# Designing a minibinder for a GCN5-related N-acetyltransferase

A proline lies within a helix of the target, a GCN5-related N-acetyltransferase from Bacillales, its nonpolar ring flanked by acidic side chains. A minibinder of 74 residues is modelled against this surface. Nothing here is measured: structures and binding effects are all computed.

Target: MKRGDFLYKTRWATADELPIMSEYWCLMANEMADNDGTPEPDNERVYQVKELFINEYKAGHLAFRVAVDKEDRIIACAGGLIRTEYAYPLAEEPTLFGWIISVYTNKAHRKQGLAKDLIDEICLWLKENGANRARLWSSSLAKNMYEELGFQQMFDLEKKL

Starting binder: MSKKEEFKEKFRKVGKQEDENVGYDIVKVYREMKEELSKEESKEVLEEMYEEFKEQGDRSETLMAALLFLVLLE

Binder helix 2 meets target D16, E17, I20 and R73, while helix 4 covers that proline, P19, and the target helix running from V46 to K58. Each candidate mutates the reference, the best binder so far, and is compared with it.

## Candidate 1

Q: Is L67Y an upgrade over the reference for binding?

A: Yes, it is a predicted upgrade and becomes the reference. On helix 4, leucine touches only target P19. Tyrosine keeps that contact, packs against target D16 and hydrogen-bonds to its backbone, so a ring with a polar tip seems to suit this spot. Binder N21 also gains a hydrogen bond to target R73.

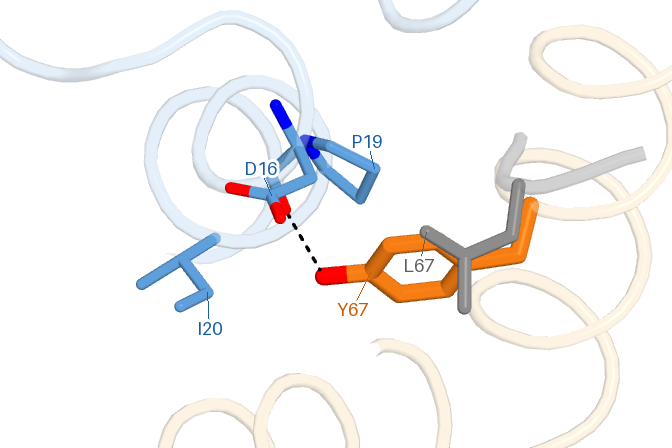
L67Y beside target D16, P19 and I20, with the old side chain gray, the new one orange and target residues blue. Each close-up shows one of several predicted models, with close polar atoms joined by dashes; the description keeps to bonds found in a majority of the models.

## Candidate 2

Q: Does F69R damage binding to the target?

A: It does; predicted binding suffers badly, and no reliable pose emerges. The helix 4 phenylalanine rests on target E51, I54 and N55. Arginine could in principle pair with the glutamate, but probably cannot replace the ring's flat packing surface.

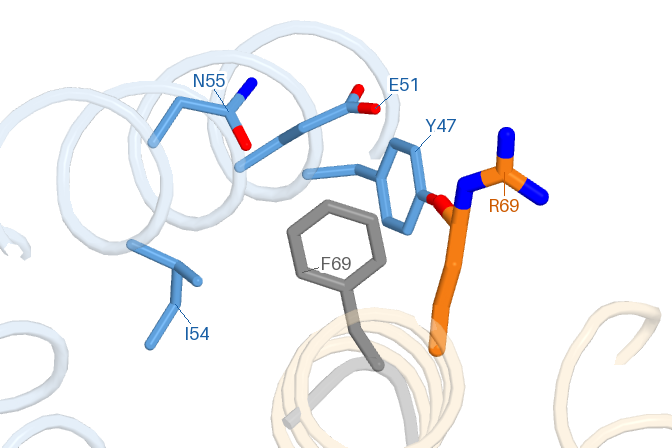
F69R near target Y47, E51, I54 and N55.

## Candidate 3

Q: What does V27H do to binding?

A: It severely impairs predicted binding, leaving the pose uncertain. Valine on helix 2 packs against target D16 and I20, and a polar ring is likely a poor partner for the isoleucine.

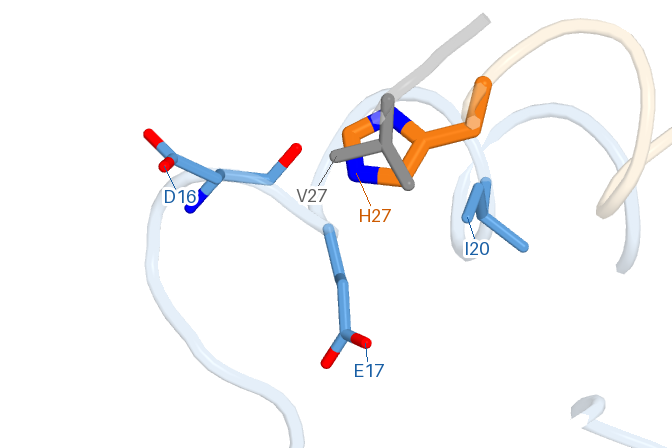
V27H near target D16, E17 and I20.

## Candidate 4

Q: Is Y30L + Y50H + Y67E an upgrade?

A: No, it is a steep predicted downgrade with no dependable pose. In the reference, binder Y30 (helix 2) leans on target D16, binder Y50 (helix 3) grazes target Y47, and binder Y67 meets target D16 and P19. Glutamate may be repelled by D16, but no single mutation can be blamed.

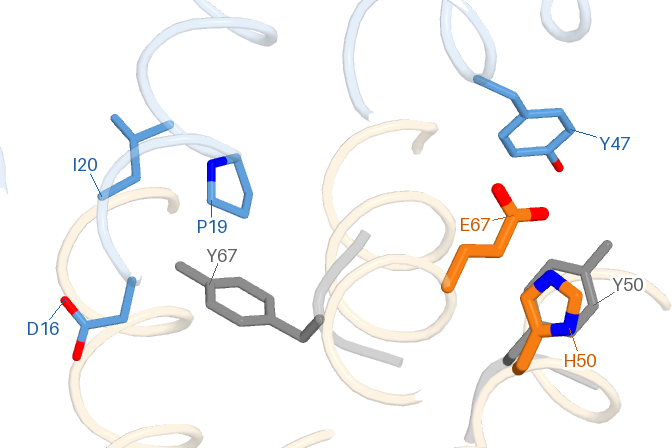
Y67E and Y50H laid onto the earlier pose, near target D16, P19, I20 and Y47.

## Candidate 5

Q: Does E61D + A66H + L73I harm binding?

A: It does; modelled binding falls sharply and the binder cannot be placed reliably. All three lie on helix 4. Aspartate may be too short for glutamate's hydrogen bond to target Y47, histidine may crowd alanine's place against target P19 and K50, and isoleucine reshapes the contact with target K58. These effects are not separated.

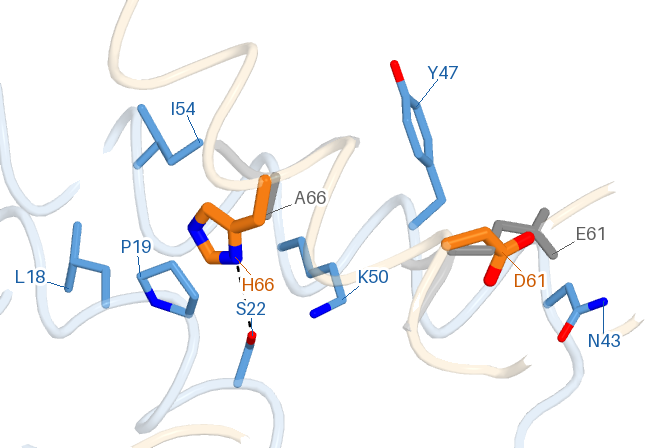
A66H and E61D near target P19, Y47, K50 and I54.

## Candidate 6

Q: How does L73D affect binding?

A: It impairs predicted binding. Leucine near the end of helix 4 packs on target K58, whereas aspartate, despite its complementary charge, finds no lasting partner. The pose shifts, and binder R59 trades its salt bridge to target E23 for one to E44. Nonpolar contact with the lysine may matter more than charge.

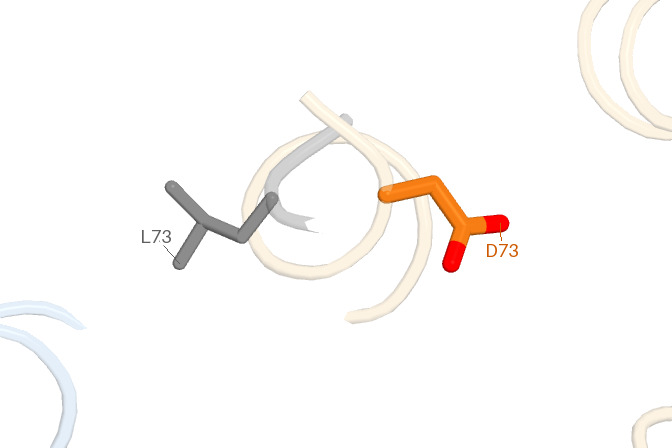
L73D with the old binder laid onto the new pose, and no target residue close enough to draw.

## Candidate 7

Q: Does R31M improve on the reference?

A: No, it is a large predicted downgrade, without a trustworthy pose. This helix 2 arginine hydrogen-bonds to target T14 and forms salt bridges with D16 and E17. Uncharged methionine cannot pair with those acids, which likely explains the loss.

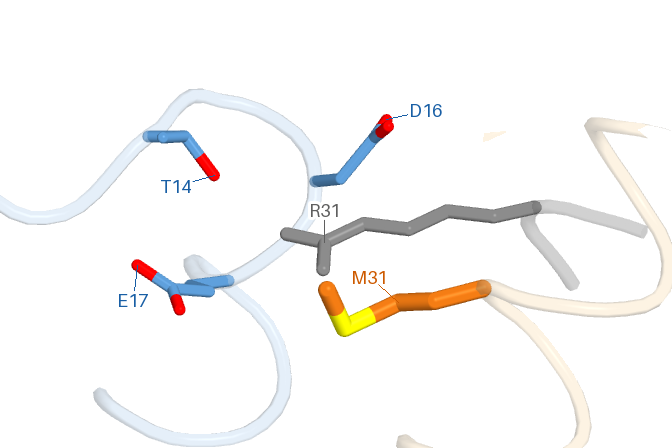
R31M near target T14, D16 and E17.

## Candidate 8

Q: Does Y24W damage binding?

A: It doesn't; predicted binding is about stable, and the reference stays. The helix 2 tyrosine packs on target R73 and hydrogen-bonds to the backbone of E71. Tryptophan, in a different pose, lies against target I20, R73 and I74, perhaps offsetting the lost bond with broader packing.

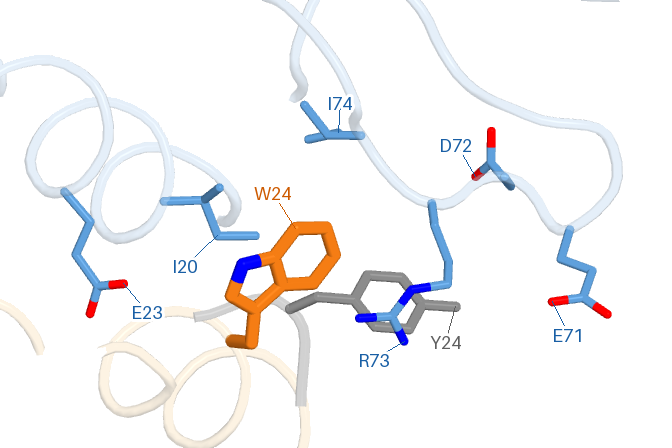
Y24W near target I20, E71, R73 and I74.

## Candidate 9

Q: What does V27L do to binding?

A: It enhances predicted binding and is carried forward. Leucine touches target D16 and I20, as valine does, while binder R31 loses its packing on D16 and salt bridge to E17. The contacts don't explain the gain; leucine may fit more snugly or better stabilize helix 2.

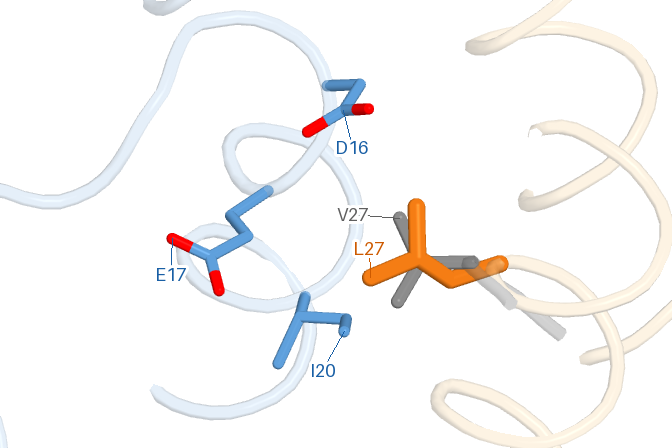
V27L near target D16, E17 and I20.

## Candidate 10

Q: Is L63F an upgrade?

A: No, it is a major predicted downgrade. Leucine on helix 4 packs against target P19 and E23, but phenylalanine holds no consistent contact. The pose moves and binder R59 loses its salt bridge to target E23, suggesting that the ring does not fit.

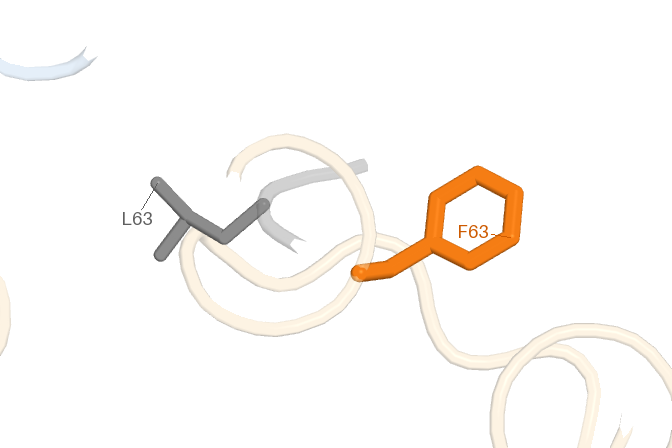
L63F with the old binder laid onto the new pose, and no target residue near enough to show.

## Candidate 11

Q: Does L70F hurt binding?

A: It does; computed binding suffers greatly. The helix 4 leucine rests on target I54, while phenylalanine meets target D16 and P19 in a shifted pose. Binder L27 loses target I20, and binder R59 loses target E23. The added bulk probably displaces the binder.

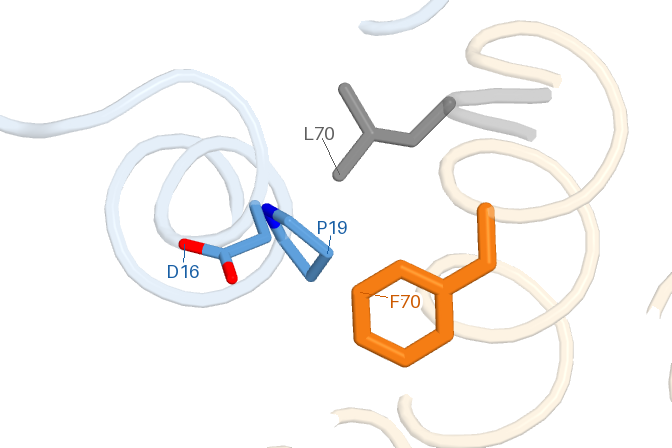
L70F with the old binder laid onto the new pose, near target D16 and P19.

## Candidate 12

Q: What effect does L73Q have on binding?

A: It strongly impairs predicted binding, and no convincing pose remains. In this reference, the helix 4 leucine only brushes target I54, N55 and K58. Such light contact does not account for so large a loss on turning polar.

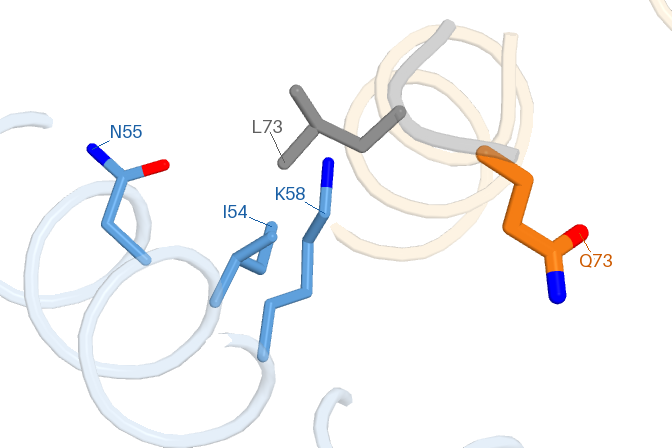
L73Q near target I54, N55 and K58.

## Candidate 13

Q: Is G23W an upgrade?

A: No, it is a severe predicted downgrade. Glycine on helix 2 scarcely reaches target I20. Tryptophan packs on target P19 and E23 and hydrogen-bonds to E23, but in a different pose. The original arrangement may have no room for it.

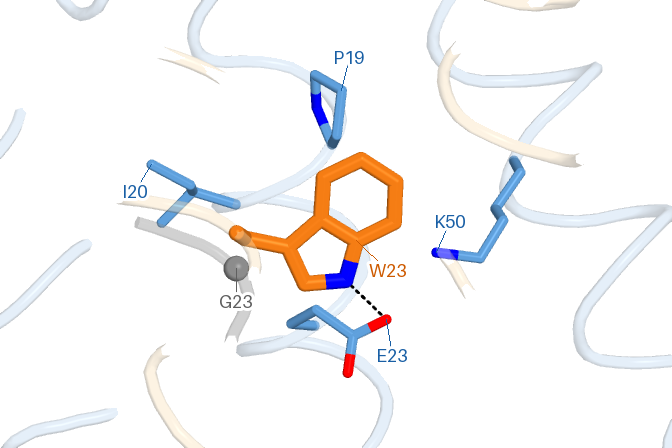
G23W near target P19, I20, E23 and K50.

## Candidate 14

Q: Does Y24N + E47K + F69Y damage binding?

A: It doesn't; predicted binding improves, and all three enter the reference. Binder Y24 now packs on target I20, R73 and I74 and hydrogen-bonds to the I74 backbone; asparagine keeps all but I20. Binder Y69 preserves the ring's packing and adds a hydrogen bond to target N55. Binder position 47, on helix 3, has no steady contact either way. Binder E20 also gains contacts with target N106 and K107. No mutation can be credited alone.

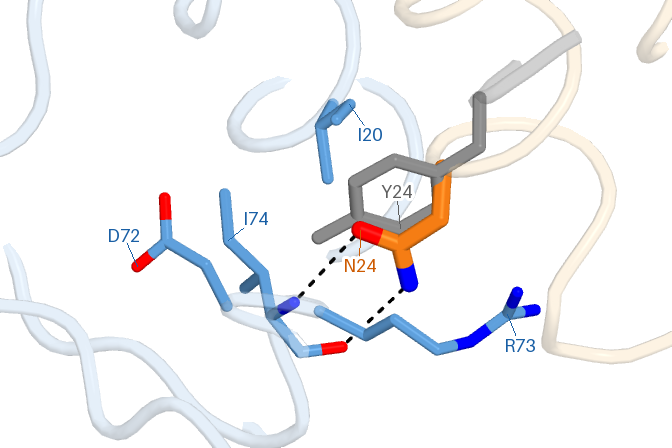
Y24N near target I20, D72, R73 and I74.

## Candidate 15

Q: What does L73Q do to binding in this reference?

A: It impairs predicted binding. Leucine's packing on target K58 gives way to a hydrogen bond from the binder's backbone, and binder Y50 loses its hold on target Y47. As with aspartate, a polar side chain seems a poor substitute.

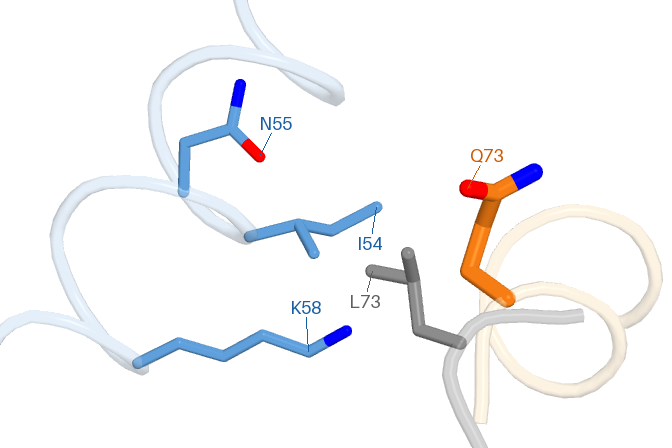
L73Q beside target I54, N55 and K58.

## Candidate 16

Q: Is N21L + G23L + R31Y an upgrade?

A: No, it is a large predicted downgrade, with a shifted pose. Along helix 2, L21 packs on target R73 and I75 but lacks asparagine's hydrogen bond to R73. Binder L23 reaches target E23 and Y24, which glycine does not. Binder Y31 touches target D16 without arginine's polar bonds. Losing that charge fits the R31M result, though any of the three may contribute.

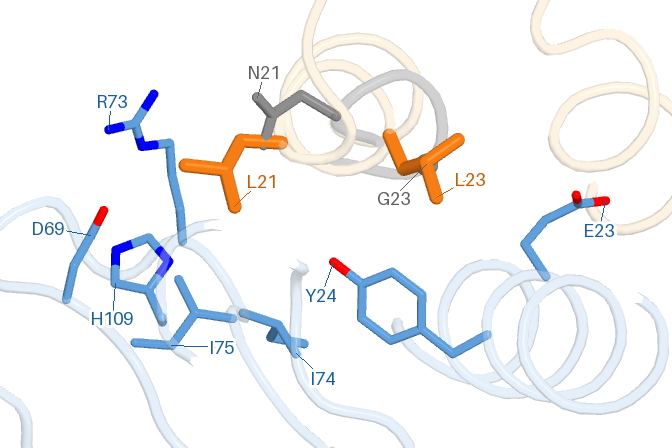
N21L and G23L near target E23, Y24, R73 and I75.

## Candidate 17

Q: Does N24T damage binding?

A: It does; predicted binding suffers. Threonine on helix 2 keeps target R73 but loses asparagine's packing and hydrogen bond with target I74. It is probably too short to reach this loop's backbone.

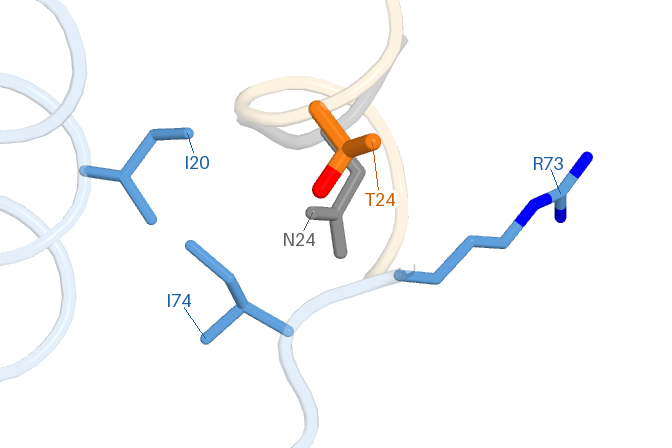
N24T near target I20, R73 and I74.

## Candidate 18

Q: What does Y30R do to binding?

A: It greatly impairs predicted binding. The helix 2 tyrosine packs on target D16, which arginine hardly touches despite its opposite charge. Binder Y50 and R59 also lose packing on target Y47 and E23, respectively. The ring may help seat the whole binder.

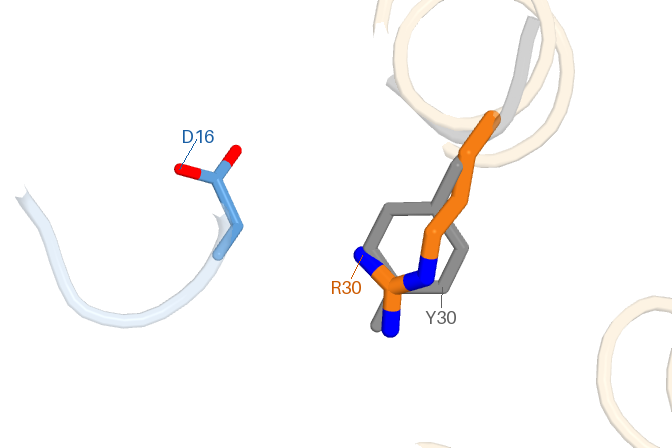
Y30R near target D16.

## What this target wants from a binder

The best design is candidate 14, carrying Y24N + V27L + E47K + L67Y + F69Y. Its predicted binding is far better than the starting binder's, and its interface is modelled with confidence.

Final binder: MSKKEEFKEKFRKVGKQEDENVGNDILKVYREMKEELSKEESKEVLKEMYEEFKEQGDRSETLMAAYLYLVLLE

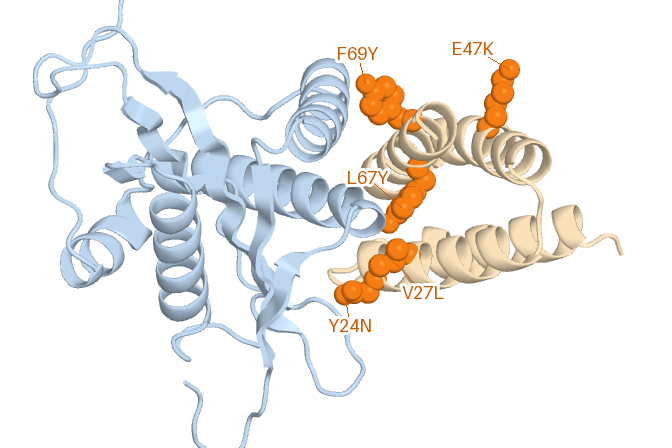
The final complex, with the target pale blue, the binder pale orange and side chains that differ from the start as orange spheres.

On binder helix 2, the predictions favor arginine at 31 for target D16 and E17, tyrosine at 30 against D16, and leucine at 27 against I20. Binder position 24 accepts large rings or asparagine, which reach target R73 and a neighboring residue, but fares worse with threonine.

On helix 4, they favor leucines at 63, 70 and 73 against target P19, I54 and K58, tyrosine at 67 for the target D16 backbone, and an aromatic ring at 69 over target E51, I54 and N55. Binder E61 and Y50 hydrogen-bond to target Y47, though neither is mutated alone.

The predictions argue against bulky rings at binder positions 23, 63 and 70, histidine at 27, losing the charge at 31, and polar residues at 73. They also discourage replacing a packed side chain just to match a nearby charge, as in F69R, L73D and Y30R.